# Fitting a minibinder to the loops of a tail protein

How does a helical binder grip a surface made largely of loops? This site, on a tail protein found in metagenomes, mixes hydrophobic side chains with acidic ones and exposed backbone. A partner must cover the greasy parts while compensating any polar group it cuts off from water.

Target sequence: MILDKLLEMSNGQAITIDAISDYSVGIDVVKREIGKGKQLYAVVVIDTAANAADAAKTITFSVISDSTANLATSAVVQASTRAYTGAVITAGREPIVIPIPPISLETTDLYYGMQYDVSATFTSFTLSAYIAVEVQSNT

Starting binder, 68 residues: SSDEVEGMKKPFEEAQKEGGMSQEQLQQMQQALEAFAKDGDPAAEKQFRQLYKQWQPARLEQRNKERQ

Predicted structure:
Amino acid sequence: MILDKLLEMSNGQAITIDAISDYSVGIDVVKREIGKGKQLYAVVVIDTAANAADAAKTITFSVISDSTANLATSAVVQASTRAYTGAVITAGREPIVIPIPPISLETTDLYYGMQYDVSATFTSFTLSAYIAVEVQSNT
Amino acid sequence: SSDEVEGMKKPFEEAQKEGGMSQEQLQQMQQALEAFAKDGDPAAEKQFRQLYKQWQPARLEQRNKERQ
């Protein structure tokens, strides 16, 4: 059985100012739930849209990793998107998919999370983010 | 702006409710929010954002534990 909540970094997380994801996912969980040697992706789904007042503001989505689960020791930005305007942060939009660069197979103390950076304070919108091995090809 | 103040109120209420910040840190967040609401002081917004960021690892630790 798939334990999707163990691969979640955000689950309906409200974004207004710069934040990291509410959760992190350890590499041991990734290896157990997905397997070794697979191409990993971070998938961001917009759950509720940004307010029209925020249409000109931007958000950048980054996958970060750290040696500690709280993402506060030596965080490394593994990948970042371009800036998205609030105008395109809609609940019906296609998920944002971020390929995660491969890491050494010997890595054991590694945790993934998300970093959300905004150009200015948003009223609010919500998103979910999770690690996956395959982008939604059959939806 | 009033939209920006509203966007800071939710993070403040979250930090206040969920714990992991000292009373002194919460007072600093509240003072920064009030200063920003009064005259739009960019330094107050920066201080607020810094305090919120300082708290997020503690929130993450708690949420990881609750997830299992």
């Amino acid at each position: 059985m798939i334990l999707d909540k163990l691969l979640e970094m955000s689950n309906g997380q409200a974004i207004t100012i710069d934040a990291i994801s509410d959760y992190s996912v350890g590499i041991d969980v990734v290896k157990r739930e997905i397997g070794k040697g697979k191409q990993l992706y971070a998938v961001v789904v917009i759950d509720t849209a940004a307010n029209a007042a925020d249409a000109a503001k931007t958000i950048t989505f980054s996958v970060i990793s750290d040696s500690t689960a709280n993402l506060a020791t030596s965080a490394v930005v593994q990948a970042s998107t371009r800036a998205y305007t609030g105008a395109v942060i809609t609940a019906g939009r296609e998920p944002i998919v971020i390929p995660i660069p491969p890491i050494s197979l010997e890595t054991t103390d590694l945790y993934y999370g998300m970093q959300y950076d905004v150009s200015a304070t948003f009223t609010s919108f919500t998103l979910s983010a999770y690690i996956a091995v395959e982008v939604q090809s059959n939806t | 702006s009033s939209d920006e103040v509203e966007g800071m109120k939710k993070p403040f209420e979250e930090a206040q409710k969920e714990g992991g910040m000292s009373q002194e840190q919460l007072q600093q967040m509240q003072q920064a929010l009030e200063a920003f609401a009064k005259d739009g002081d960019p330094a107050a917004e920066k201080q607020f954002r810094q305090l919120y960021k300082q708290w997020q690892p503690a929130r993450l630790e708690q949420r990881n534990k609750e997830r299992q």

All structures and rankings here are computed, and no affinity has been measured. Each candidate carries mutations in the binder and is compared with the reference, the best design so far.

## The main helices and the binder's tail

What does Leu60Glu do in helix 3? It is predicted to bind worse. Leucine lies against the target's Asp22, Tyr23, Ser24, Asn70 and Leu71. Glutamate finds hydrogen bonds to the backbone of Tyr23 and Ser24 but lets go of Leu71. Those bonds probably cannot repay the loss of hydrophobic cover and the arrival of a negative charge near Asp22.

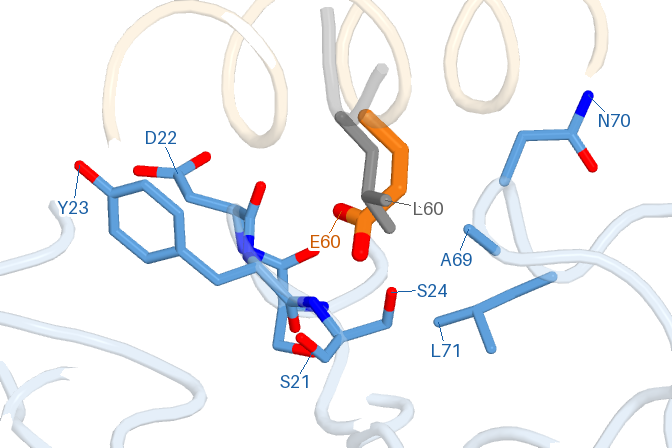
Leu60Glu beside target residues 21–24 and 69–71, with the old side chain gray, the new one orange and the target's residues blue. Each close-up shows one of several predicted models, with close polar atoms joined by dashes; the text counts only contacts that most of the models share.

How does Met8Ser fare in helix 1? The predicted loss is large. Methionine only grazes the target's Thr121, yet with serine the binder cannot be placed reliably. So faint a contact does not explain this; the longer side chain may support the binder's own fold.

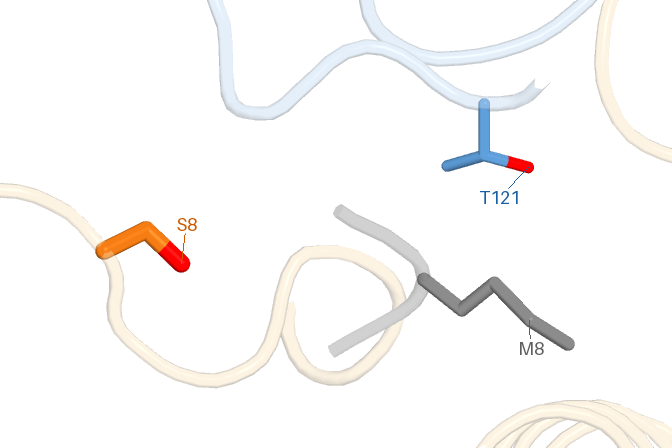
Met8Ser near target Thr121, with the variant laid onto the earlier pose.

And Gln68Ile, at the tip of the binder's tail? It ranks about the same, and the starting design remains the reference. Glutamine has no lasting partner and isoleucine merely brushes the target's Lys5, so this position seems to contribute little.

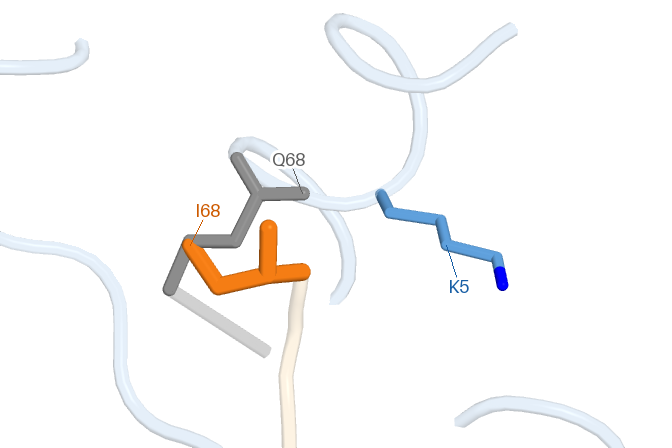
Gln68Ile near target Lys5.

What happens when Glu4Asp in helix 1 is paired with Arg63Lys in helix 3? The pair is predicted to bind better and becomes the reference. Asp4 keeps glutamate's contact with the target's Thr121 and adds a salt bridge to its Lys57. Lys63 stays against the target's Asp22 and Tyr23, though without arginine's salt bridge. Both mutations preserve charge while changing its placement, and neither can be credited alone.

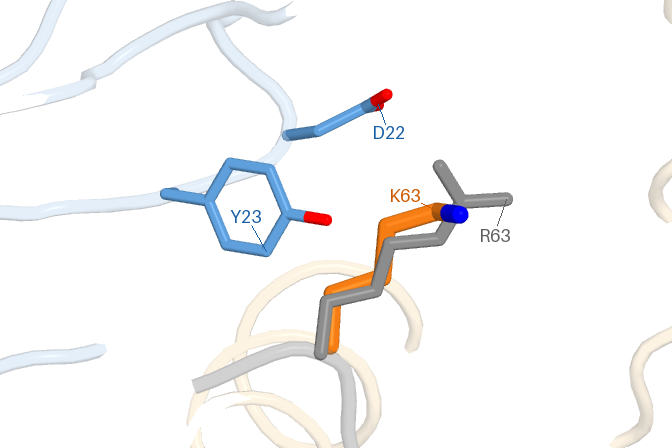
Arg63Lys beside target Asp22 and Tyr23.

## Around the target's Ala14–Ser24 stretch

Where does Gln56Ile, in helix 3, leave the complex? It is predicted to destabilize it greatly. Both side chains touch the target's Ala19 and Ile20, but only glutamine can hydrogen-bond to the Ile20 backbone. The binder's Leu60 also slips off target Ser24. A patch that looks hydrophobic apparently still needs a polar partner for its backbone.

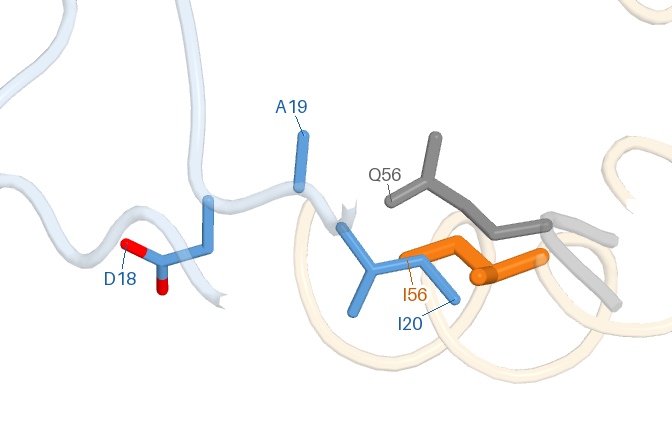
Gln56Ile beside target Asp18, Ala19 and Ile20.

What of Leu60Ser together with Lys63Arg? This candidate ranks far worse. Serine trades leucine's broad contact for a hydrogen bond to the backbone of target Asp22, and the binder's Glu61 no longer nestles against target Asn70. Arg63 touches the same residues as lysine, without recovering its salt bridge. Lost packing at position 60 is a plausible cause, though the mutations are not separated.

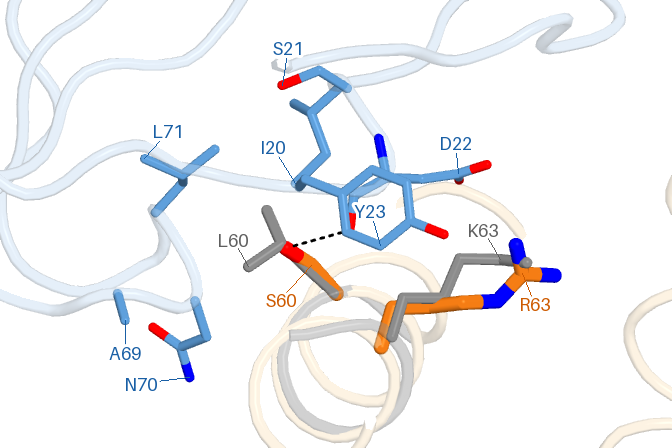
Leu60Ser and Lys63Arg amid target residues 20–23 and 69–71.

Back in helix 1, what follows from Lys10Asn? A large predicted loss follows. Lysine just skims the target's Ala14 and Ser124, and the asparagine variant has no dependable placement. Contacts say little here, but asparagine is a poorer helix former, and removing a positive charge may matter against an acidic target.

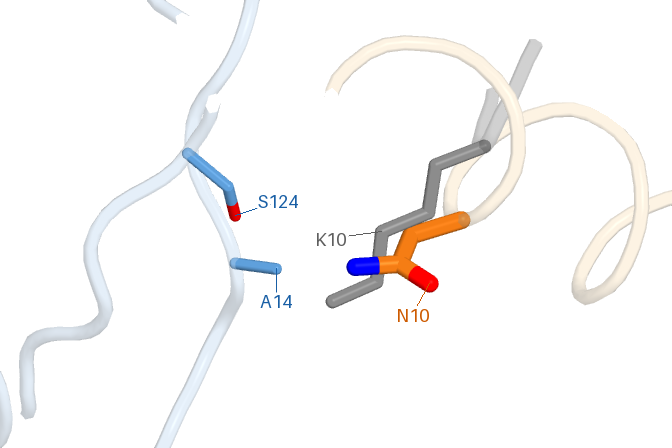
Lys10Asn near target Ala14 and Ser124.

How does Lys63Tyr compare with the reference? It is predicted to bind far worse. Tyrosine still meets the target's Asp22 and Tyr23, but the binder's Leu60 loses touch with target Ile20 and Ser24. The ring may disturb its neighbor's fit, and it offers no positive charge to complement Asp22.

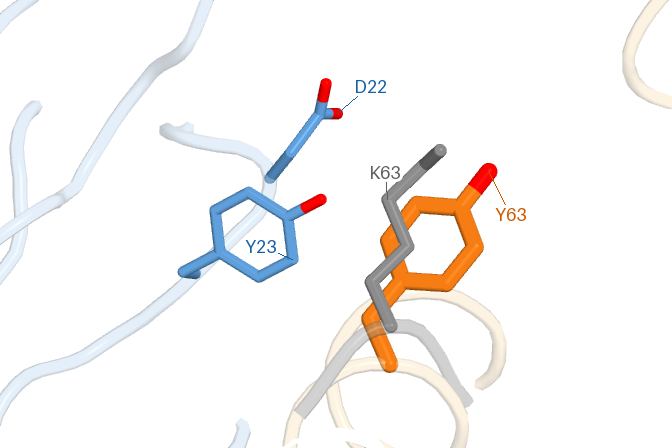
Lys63Tyr beside target Asp22 and Tyr23.

## The outer half of helix 3

What does the charge reversal Arg67Glu bring? It ranks far worse. Arginine rests on the target's Tyr23 and hydrogen-bonds to the backbone of its Lys5, Glu8 and Ser24. Glutamate cannot donate such bonds, which may be why no trustworthy arrangement of the complex emerges.

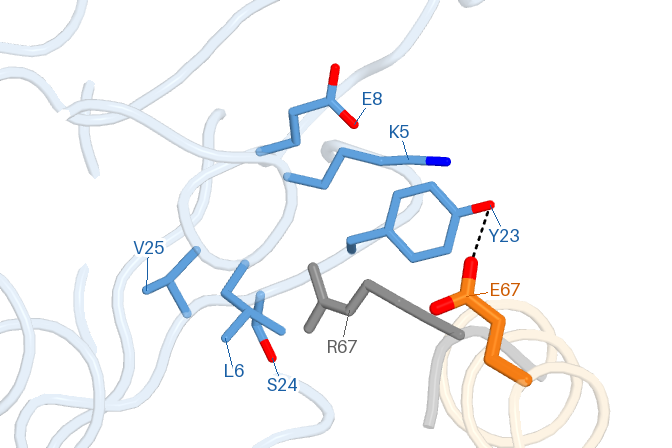
Arg67Glu near target Lys5, Leu6, Glu8, Tyr23, Ser24 and Val25.

How does Leu60Glu behave now that the binder carries Asp4 and Lys63? This time the predicted loss is large. Glutamate bonds to the backbone of target Ser24 but again abandons Leu71, while the binder's Glu61 loses its packing with target Asn70. The binder's Asn64 gains a bond to the backbone of target Ala69, as in the earlier position 60 variants, apparently without making up the difference.

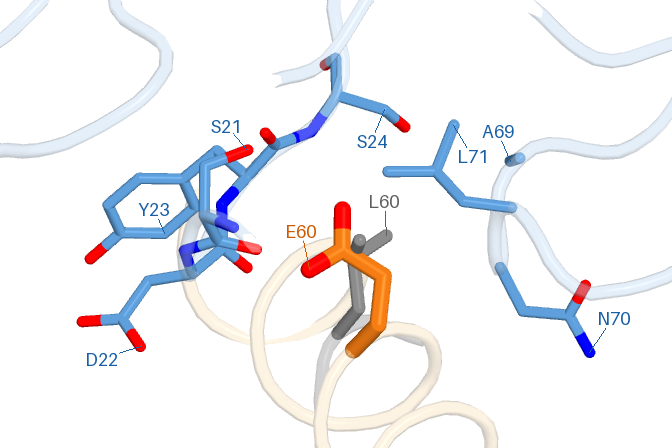
Leu60Glu beside target residues 21–24 and 69–71.

One position along, what is the effect of Glu61Tyr? The complex is predicted to be strongly destabilized. Glutamate both touches and hydrogen-bonds to the target's Asn70, whereas tyrosine finds no steady partner. New contacts appear elsewhere, including a salt bridge from binder Lys53 to target Asp117, but they do not seem to replace that polar anchor.

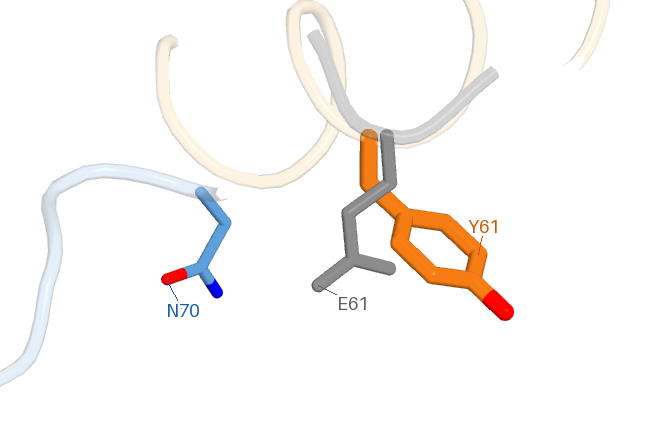
Glu61Tyr near target Asn70.

And Ala58Val, in the same helix? It gives a predicted gain and is carried forward. Neither side chain makes lasting contact with the target. Elsewhere, the binder's Arg49 exchanges a hydrogen bond to the backbone of target Val118 for one to Thr121, and Leu60 leaves target Ile20. Any benefit is presumably indirect, perhaps a shift in how the helix sits.

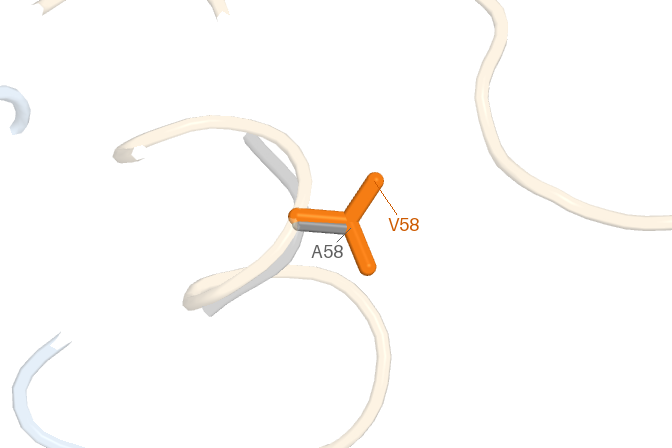
Ala58Val, with no target residue close enough to be drawn.

## Helices 1 and 3 across the site

What comes of combining Met8His with Gln56Ile? The combination ranks far worse, and its position on the target is uncertain. Methionine's light contacts are with target Ile17 and Thr121, while glutamine supplies the bond to the Ile20 backbone. Gln56Ile already carried a large predicted loss alone, so histidine's share is unknown.

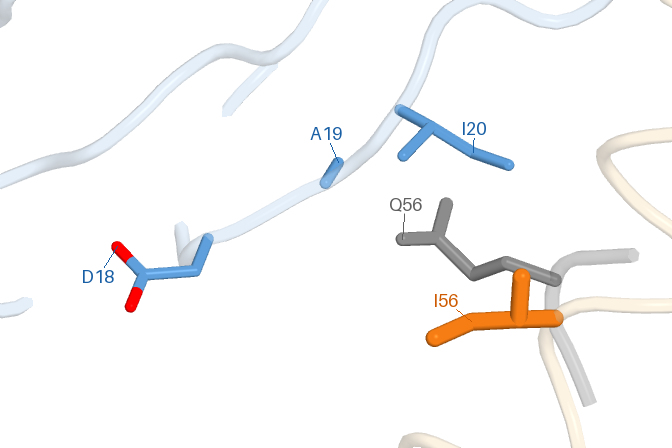
Gln56Ile near target Asp18, Ala19 and Ile20, with the variant laid onto the earlier pose.

With Val58 in place, how does Lys10Asn fare? Once more it is predicted to bind far worse. Lysine now only grazes the target's Ser124, yet the variant again lacks a reliable placement. The repetition suggests a role that direct contacts do not reveal.

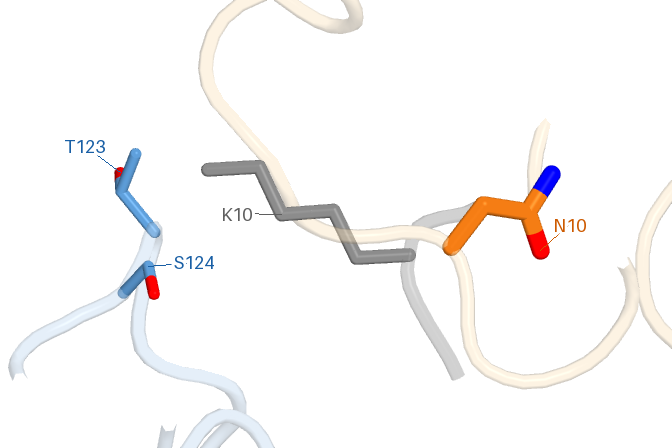
Lys10Asn near target Thr123 and Ser124.

What about Phe48Ile in helix 3? It is predicted to stabilize the complex and becomes the reference. Phenylalanine leans on the target's Ile17, and isoleucine gives up that contact. However, the binder's Met8 now settles against target Ile17 and Thr121, and Lys10 against Thr16. The smaller side chain may let helix 1 approach more closely.

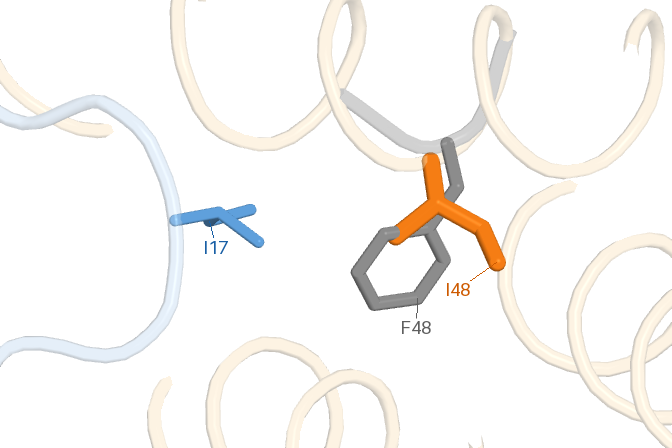
Phe48Ile near target Ile17.

How do Glu6Arg in helix 1 and Pro57Leu in helix 3 perform together? They produce a large predicted loss. Arg6 loses glutamate's faint touch on target Thr123, and Leu57 keeps proline's contact with target Ala72 but not Asn70. The binder's Asp4, Met8 and Leu60 also shed contacts. The whole binder may have shifted, and either mutation could be responsible.

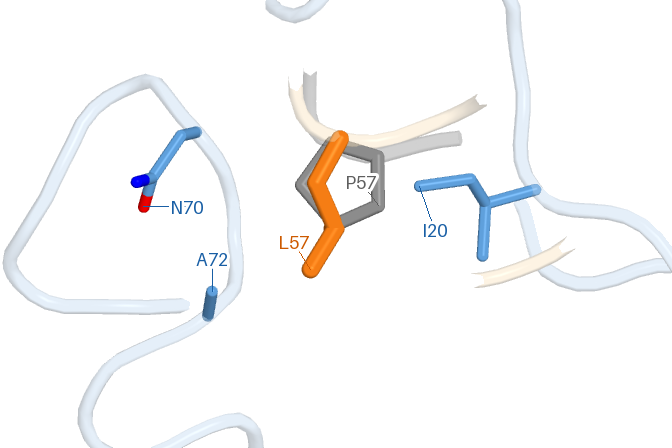
Pro57Leu near target Ile20, Asn70 and Ala72.

What if Leu60Glu is accompanied by Glu61Lys? This candidate ranks far worse, with no dependable docked arrangement. It replaces both the leucine that reaches target Leu71 and the glutamate bonded to target Asn70. That fits the earlier losses at these positions, although lysine's own effect is not isolated.

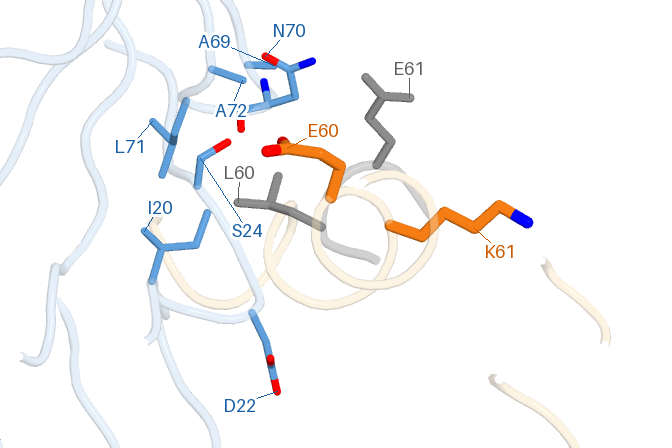
Leu60Glu and Glu61Lys near target Ile20, Asp22, Ser24 and residues 69–72, with the variant laid onto the earlier pose.

## What this target wants

The best design carries Glu4Asp, Phe48Ile, Ala58Val and Arg63Lys. It ranks far better than the start, and its interface is predicted with confidence.

Final sequence: SSDDVEGMKKPFEEAQKEGGMSQEQLQQMQQALEAFAKDGDPAAEKQIRQLYKQWQPVRLEQKNKERQ

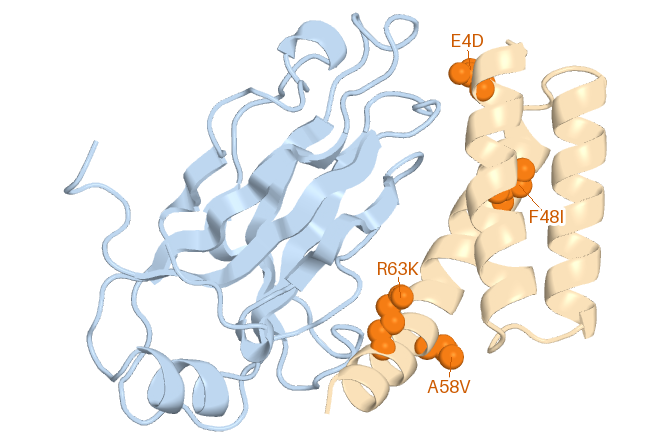
The final complex, with the target pale blue, the binder pale orange and side chains that differ from the start as orange spheres.

The predictions favor hydrophobic cover framed by well-placed polar groups. Binder Leu60 bridges the target's Asp22–Ser24 and Asn70–Leu71 loops, with Pro57 alongside. Binder Met8, Pro11, Arg49 and Tyr52 surround target Ile17, where isoleucine is preferred to phenylalanine at binder position 48. Valine is favored over alanine at 58 despite making no steady contact.

Around these contacts, the models favor hydrogen-bond donors for the target's backbone at binder Gln56, Asn64 and Arg67, and a polar partner for target Asn70 at Glu61. Binder Arg59 and Lys63 put positive charge by target Asp22, while Asp4 pairs with target Lys57.

They disfavor polar replacements for Leu60, tyrosine at 61 or 63, isoleucine at 56 and an acid at 67. They also argue for keeping Met8 and Lys10, where a light contact proves a poor guide to the predicted cost of a mutation.